Designing a minibinder against an actinomycete ATPase

The site on this ATPase from Actinomycetes poses a mixed chemical problem. Aromatic rings and methionines, which favor burial, lie among charged side chains and exposed backbone, which need polar partners once water is displaced. A binder has to accommodate both.

The target sequence: MNGGELSVTTPGEREIVLTRSFDAPRHLVFRALTTPELLKRWLGARGWNLVGCEIDLRVGGRWRFVHRGPDGSEMAHGGVYQEVIEPSRLIYTEMFDNQSYEGESLITQLLVEERGMTTLTSSVLYASQEARDTVLQYPMARGVSQSYERLDTVLADLRNRQGDTT

The starting minibinder: MYENMSPEEKKKYRKLQRKVAKLILEYFQKAEAEAPEDDEEVEKLVDILGFLPQYYGFLADKLLEEKAGKGPVTEEDVKEHLKRFLRGE

Computed backbone of the complex, before any changes:
Amino acid sequence: MNGGELSVTTPGEREIVLTRSFDAPRHLVFRALTTPELLKRWLGARGWNLVGCEIDLRVGGRWRFVHRGPDGSEMAHGGVYQEVIEPSRLIYTEMFDNQSYEGESLITQLLVEERGMTTLTSSVLYASQEARDTVLQYPMARGVSQSYERLDTVLADLRNRQGDTT
Amino acid sequence: MYENMSPEEKKKYRKLQRKVAKLILEYFQKAEAEAPEDDEEVEKLVDILGFLPQYYGFLADKLLEEKAGKGPVTEEDVKEHLKRFLRGE
Repeated sequence: MNGGELSVTTPGEREIVLTRSFDAPRHLVFRALTTPELLKRWLGARGWNLVGCEIDLRVGGRWRFVHRGPDGSEMAHGGVYQEVIEPSRLIYTEMFDNQSYEGESLITQLLVEERGMTTLTSSVLYASQEARDTVLQYPMARGVSQSYERLDTVLADLRNRQGDTT
Repeated sequence: MYENMSPEEKKKYRKLQRKVAKLILEYFQKAEAEAPEDDEEVEKLVDILGFLPQYYGFLADKLLEEKAGKGPVTEEDVKEHLKRFLRGE
């Protein structure tokens, strides 16, 4: 698997920006980010299952994900889409039922394709610097990287199925 | 339980939640720093707690519910809860 390396940066006081490249055209990456059946195959930490995945993919549409832990308990988060520009950009809000910081975040997903490779930039804007700093205290990079490695596999499968009809 | 709280009760609960979430983070950091290479239980912790920072608030809520007013959440409470959680208990 030849996916890129995850980069995590903090260009602004209220921001966390994650960047990763994928060996797939951006319409496939966009589909993997927005299709519940695909999301259930790649999104999440090992030991958690994405058991609920609802997406109304339109401006004003709601989304909600439910993760089930190893003891059967469930954690949920969701929000509202503010911009949907297929296949290149999504903007949506996010709130977790159990978050330990104040306010919702705003997430921008940007997909840029060059030579059959897609770079995904996920910019998370928190309600305050305090909220962003709270999130940075907790680890995320290893689990996000593991999730994106599973996404590499999903994307490879999608490419092979489309290529079989050549 | 949270939905039924007054605004003042919610503010107090949120502060308590953050304290417990920090105890969970501290336990995780200590376990990761002190574990032998290839420790299977620590690898599960890294996997389970290394994706969404918000898991810490979630686990804090579970611990507080388990304690149900029987005193403050302690480091031993965190340790025992995480062991059960990892084992699917």

Everything said here about structures and binding outcomes comes from computational prediction rather than measurement.

In the starting model, binder helices 2 and 3 form the center of the interface. Binder F51, P53, Y55 and F58 cover a surface that includes target W48, M75, V135 and M140, while binder D47 forms a salt bridge with target R46. Helix 1 lies along the target loop around S100, and helix 4 reaches target P70 and D71. Each design is made from, and compared with, the baseline, meaning the best design so far.

Design 1. For the L25→E and D47→Y variant, predicted affinity declines sharply. Binder E25 still meets target Y138 and adds P139, but puts a charge against these largely nonpolar rings. Binder Y47 rests on target R46 without the aspartate's salt bridge or its hydrogen bond to target Q146. Hydrogen bonds to target N98 and W48 also disappear. Either replacement could be responsible, and neither is kept.

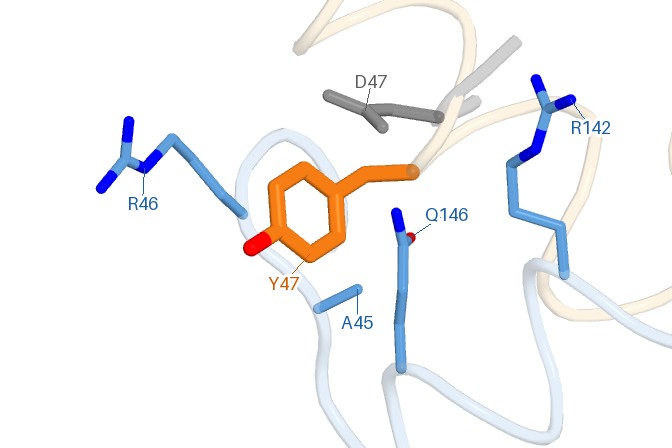
D47→Y near target R46, R142 and Q146, with the old side chain gray, the new one orange and target residues blue. Here and below, any dashes link polar atoms that lie close in one sampled model; only those that persist from model to model count as bonds in the text.

Design 2. The Q17→D and A21→K variant is predicted to underperform the baseline badly. In the baseline, binder Q17 hydrogen-bonds to the backbone of target N98, and binder A21 grazes target Y138. The variant, with both new charges on helix 1, cannot be placed reliably on the target, so no new contacts explain the loss.

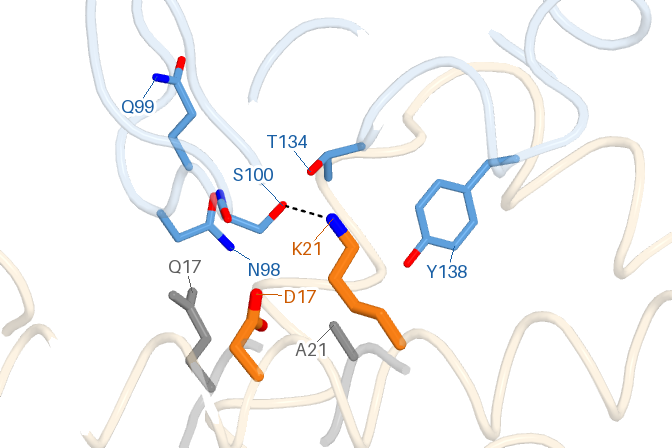
Q17→D and A21→K with target N98, S100 and Y138.

Design 3. The Q17→M and G50→T replacements severely compromise predicted affinity. Binder M17 stays against target S100 but gives up the hydrogen bond to N98. Binder G50 makes a backbone-to-backbone hydrogen bond with target G143, whereas T50 touches target P139 instead. Glycine lets backbones approach closely, so a side chain here may hold them apart, though this pair does not isolate that effect.

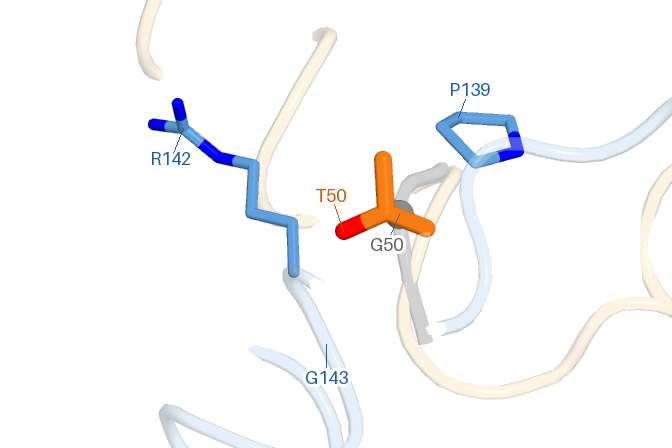
G50→T beside target P139, R142 and G143.

Design 4. With G50→F and F85→L, the binder is expected to bind much less tightly. Binder position 50 again trades its bond to target G143 for contact with P139. The smaller binder L85 retains target P70 but no longer reaches W48 or D71. Crowding at one position and thinner packing at the other plausibly both contribute.

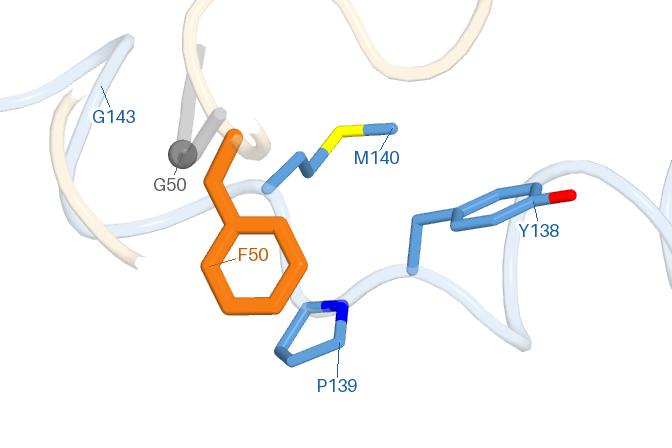
G50→F near target Y138, P139, M140 and G143.

Design 5. For the A21→Y and Y55→F variant, computed affinity falls steeply. One replacement adds a large ring near target Y138, and the other removes the hydroxyl from a ring lying against target W48 and M75. No dependable model of the complex emerges, leaving the cause open.

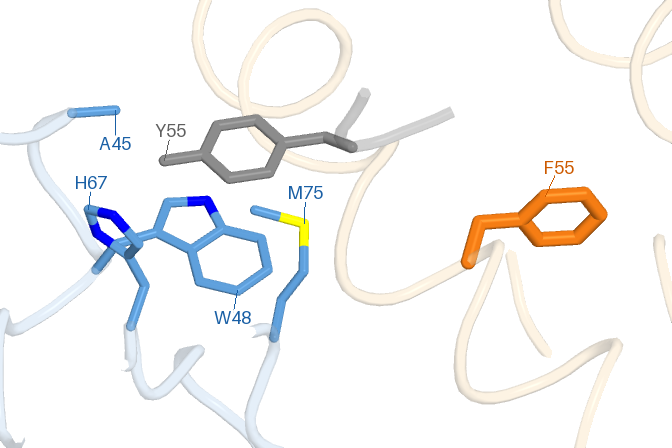
Y55→F, laid onto the baseline pose, with target A45, W48, H67 and M75.

Design 6. The Q17→K and D47→Y variant underperforms the baseline in predicted binding. Binder K17 preserves glutamine's contacts with target N98 and S100. Binder Y47 touches target R46 and Q146, but the salt bridge and hydrogen bond are gone, and binder D61 loses its bond to target N98. The likely reading is that packing substitutes poorly for charge pairing beside this arginine.

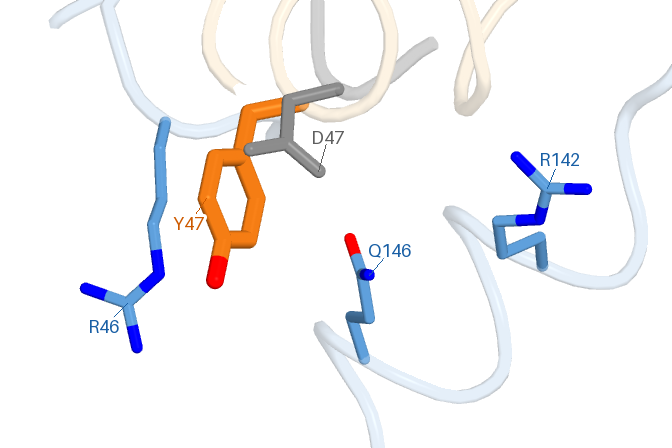
D47→Y with target R46, R142 and Q146.

Design 7. The G50→W and F58→H replacements greatly weaken modelled affinity. Binder W50 lies against target G44 and A45, without the backbone bond to G143. Binder H58 keeps target W48 and M75 and hydrogen-bonds to S73, but loses E74 and N98. Contacts with target F96, P139 and M140 also vanish, suggesting a disturbance across the central interface.

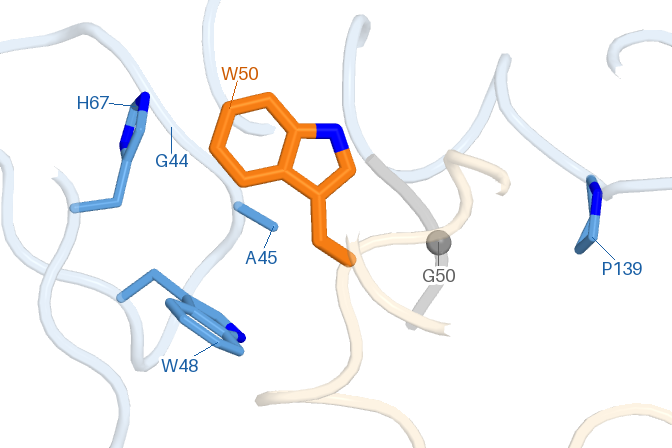
G50→W among target G44, A45, W48, H67 and P139.

Design 8. With L25→F and Y55→F, binding is expected to be far weaker. Baseline L25 rests on target Y138, and baseline Y55 on target W48 and M75. Both replacements look conservative, yet the variant has no trustworthy placement from which to read a cause.

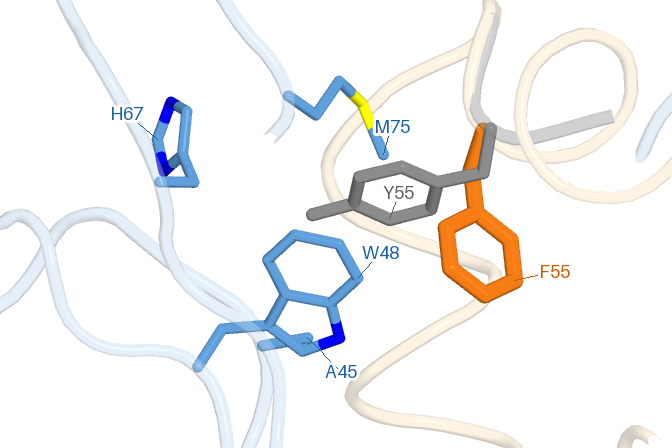
Y55→F near target A45, W48, H67 and M75.

Design 9. For the Q29→S and Y55→L variant, predicted affinity drops heavily. Binder Q29 has no consistent target contact, so suspicion falls on the leucine facing target W48 and M75. However, the bound arrangement is uncertain, and serine could also destabilize helix 1.

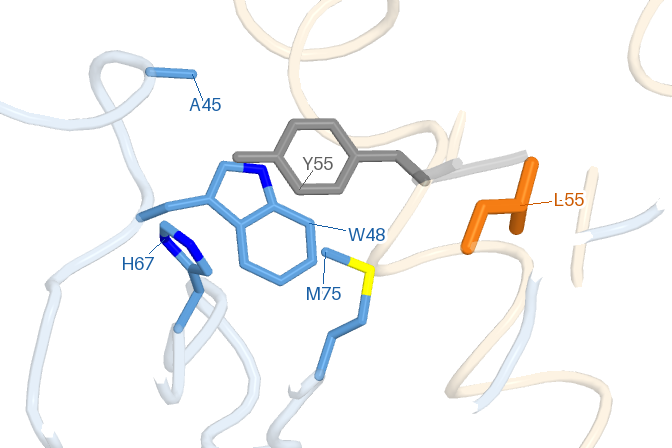
Y55→L, superimposed on the baseline pose, beside target W48, H67 and M75.

Design 10. The P53→N and F58→D variant is predicted to fall far short of the baseline. Binder P53 normally nestles against target V135, Y138 and M140, and binder F58 covers target W48 and the strand from S73 to M75. Polar groups are costly to bury on such surfaces, a reasonable explanation that cannot be checked because the variant finds no convincing pose.

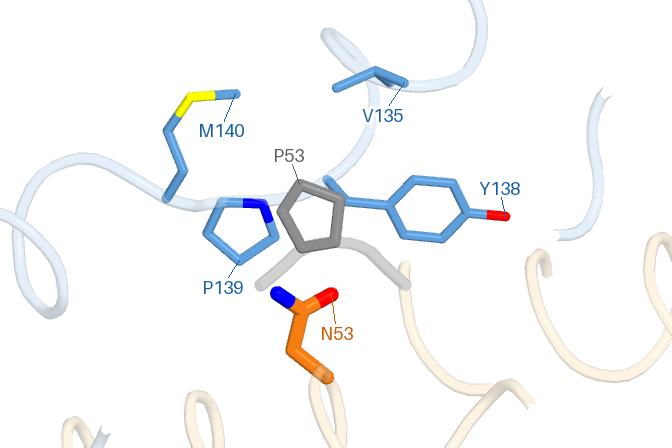
P53→N, laid onto the baseline pose, with target V135, Y138, P139 and M140.

Design 11. The D47→N and P53→V replacements compromise predicted affinity. Binder N47 keeps the hydrogen bond to target Q146 but, being neutral, forms no salt bridge with R46. Binder V53 retains target V135 and Y138 while losing M140. Even these mild changes appear to sacrifice useful charge or shape.

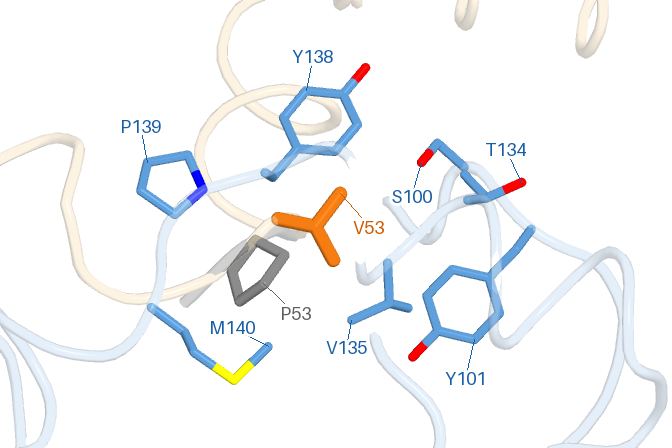
P53→V near target V135, Y138 and M140.

Design 12. With Q54→V and F85→Y, the binder is expected to bind less tightly. Binder V54 still touches target F96 but cannot supply glutamine's hydrogen bond to Y101. Binder Y85 gains a hydrogen bond to target D71 while leaving W48 and P70, and binder F58 also leaves target W48. The new bond apparently does not repay these losses.

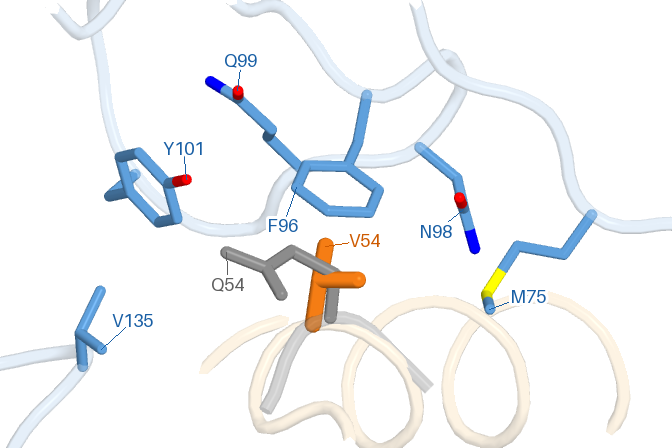
Q54→V with target F96, Q99 and Y101.

Design 13. For the F58→Y and K62→P variant, modelled affinity declines drastically. Tyrosine adds a hydroxyl where binder F58 fits against target W48 and M75. Proline replaces a lysine touching target S73 and, lacking a backbone NH, may distort helix 3. Without a reliable complex, both explanations remain conjecture. The starting design is still the baseline.

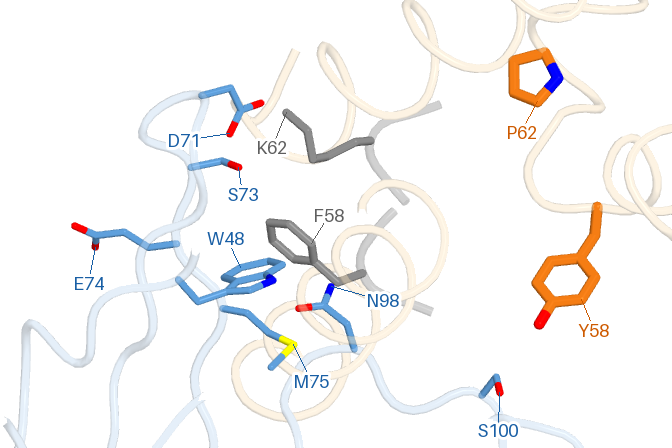
F58→Y and K62→P, overlaid on the baseline pose, with target W48, S73, M75 and N98.

Design 14. The H81→F and E89→Q variant outperforms the baseline in predicted binding. Neither histidine nor phenylalanine at binder position 81 has a lasting target contact, and position 89 only brushes target D71 before and after. Removing a negative charge near that aspartate may ease repulsion, and binder D47 gains a salt bridge with target R142, but the replaced residues' own contacts do not explain the gain. Both replacements enter the baseline.

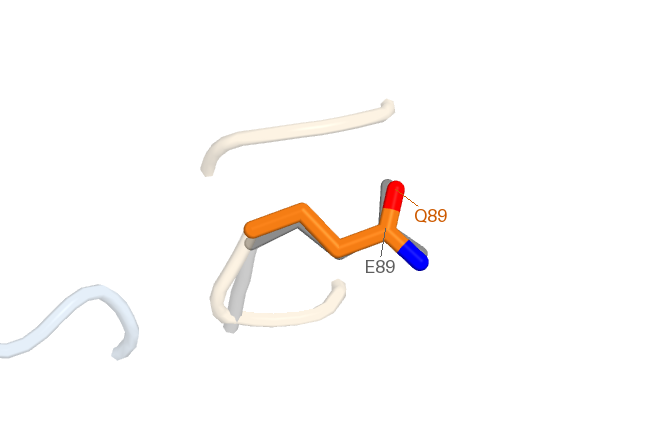
E89→Q, with no target residue near enough to be drawn.

Design 15. The V46→A and Q54→E replacements boost predicted affinity. Binder A46 maintains contact with target R142 using a smaller side chain that generally suits helices better. Binder E54, similar in shape to glutamine, keeps target F96 and the hydrogen bond to Y101, and adds contact with Q99. A steadier helix or a stronger hydrogen-bond acceptor could account for the gain. Both are carried forward.

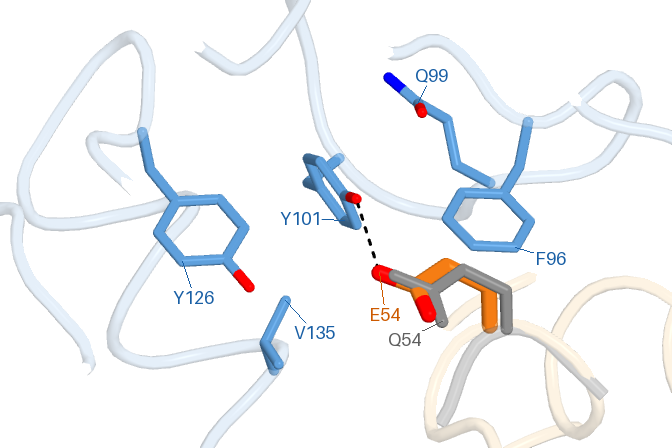
Q54→E beside target F96, Q99 and Y101.

Design 16. With L25→I and D61→S, the binder is expected to bind about as tightly as the baseline. Binder I25 keeps target Y138 and adds P139, while binder S61 loses aspartate's hydrogen bond to target N98. Elsewhere, packing grows at target L43 and A45, and a salt bridge between binder R18 and target E130 breaks. Gains and losses seem to cancel, and the baseline is unchanged.

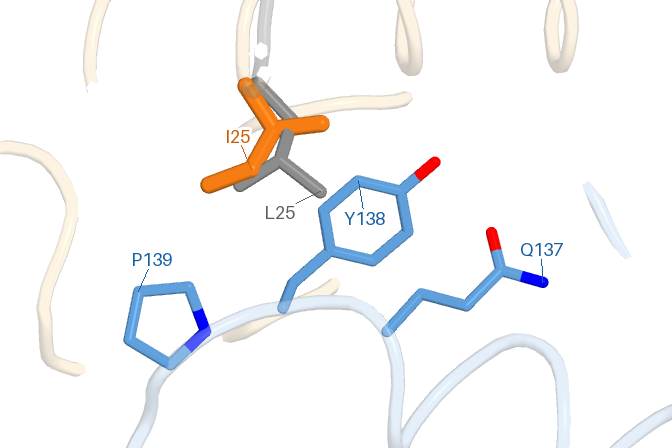
L25→I with target Q137, Y138 and P139.

Design 17. For the K22→F and Y55→F variant, predicted affinity declines sharply. Binder K22 only skims target Y138, and the variant yields no credible pose to inspect. Y55→F has now accompanied large losses repeatedly, but always alongside a new aromatic residue on helix 1, so its own effect is unresolved.

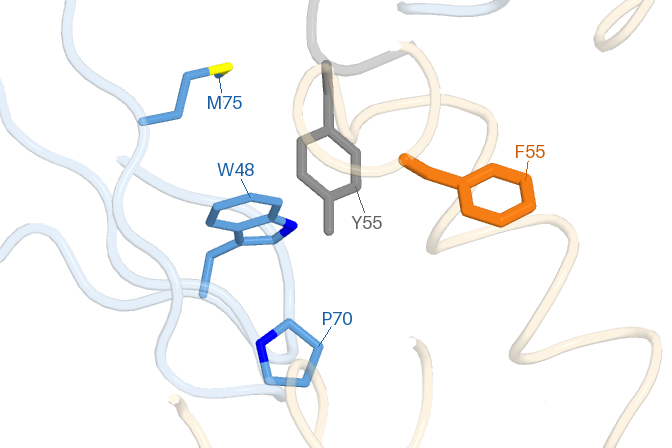
Y55→F, placed on the baseline pose, near target W48, P70 and M75.

Design 18. The Q17→M and Y55→V variant is predicted to outperform the baseline. Binder M17 exchanges the hydrogen bond to target N98 for packing against it, and keeps S100. Binder V55 still meets target W48 and M75, so those contacts need no aromatic ring. Elsewhere, binder E40 gains a salt bridge with target R46, binder K44 touches the same arginine, and binder R18 reaches target T134, while binder R14 loses its salt bridge to target E102. The binder may be settling a little differently, though the contacts do not explain why the valine design fares better than those with leucine or phenylalanine. Both replacements are kept, and the tolerance of M17 here points to G50→T as the likelier problem in design 3.

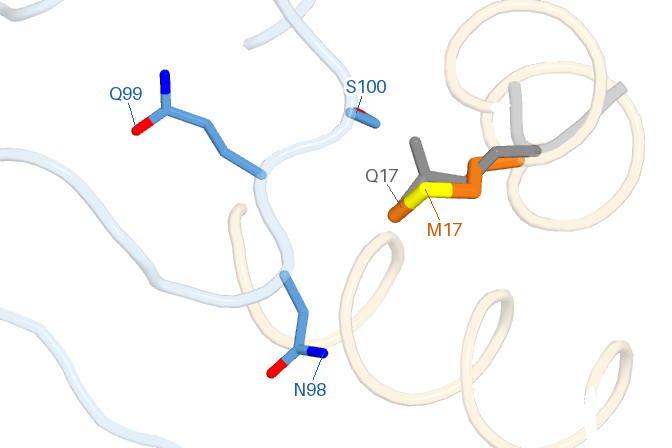
Q17→M beside target N98, Q99 and S100.

Design 18 is the best overall and is predicted to bind far better than the start. It carries Q17→M, V46→A, Q54→E, Y55→V, H81→F and E89→Q.

Its sequence: MYENMSPEEKKKYRKLMRKVAKLILEYFQKAEAEAPEDDEEVEKLADILGFLPEVYGFLADKLLEEKAGKGPVTEEDVKEFLKRFLRGQ

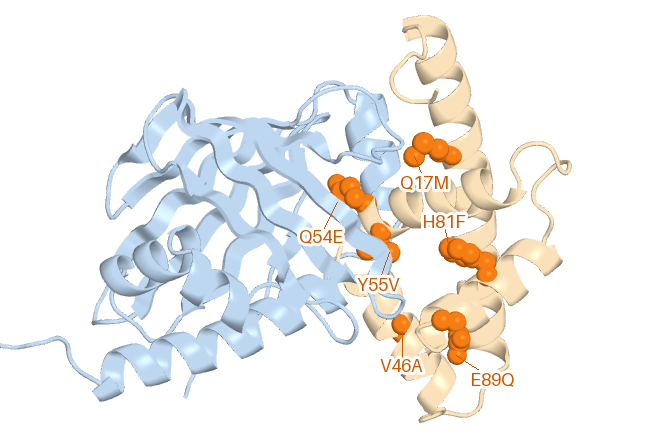
The final complex, with the target pale blue, the binder pale orange and side chains that differ from the start as orange spheres.

What the predictions favor is a close-fitting nonpolar center with well-matched polar groups around it. Since replacements come in pairs, each preference is an inference. At the center, binder G50 allows a backbone bond to target G143, and binder P53 fits against target V135 and M140. Binder F51, F58 and F85 gather around target W48, joined by the compact V55.

Around that center, the models favor an aspartate at binder position 47 for target R46, R142 and Q146, supported by binder E40 and E43. Binder position 54 suits a hydrogen-bonding partner for target Y101, with glutamate in the best design, and position 17 accepts methionine along target N98 and S100.

The predictions argue against any of the larger residues tried at binder position 50, removal of the charge at 47, polar replacements at 53 and 58, and proline at 62. They also discourage combining F55 with added aromatic bulk on helix 1.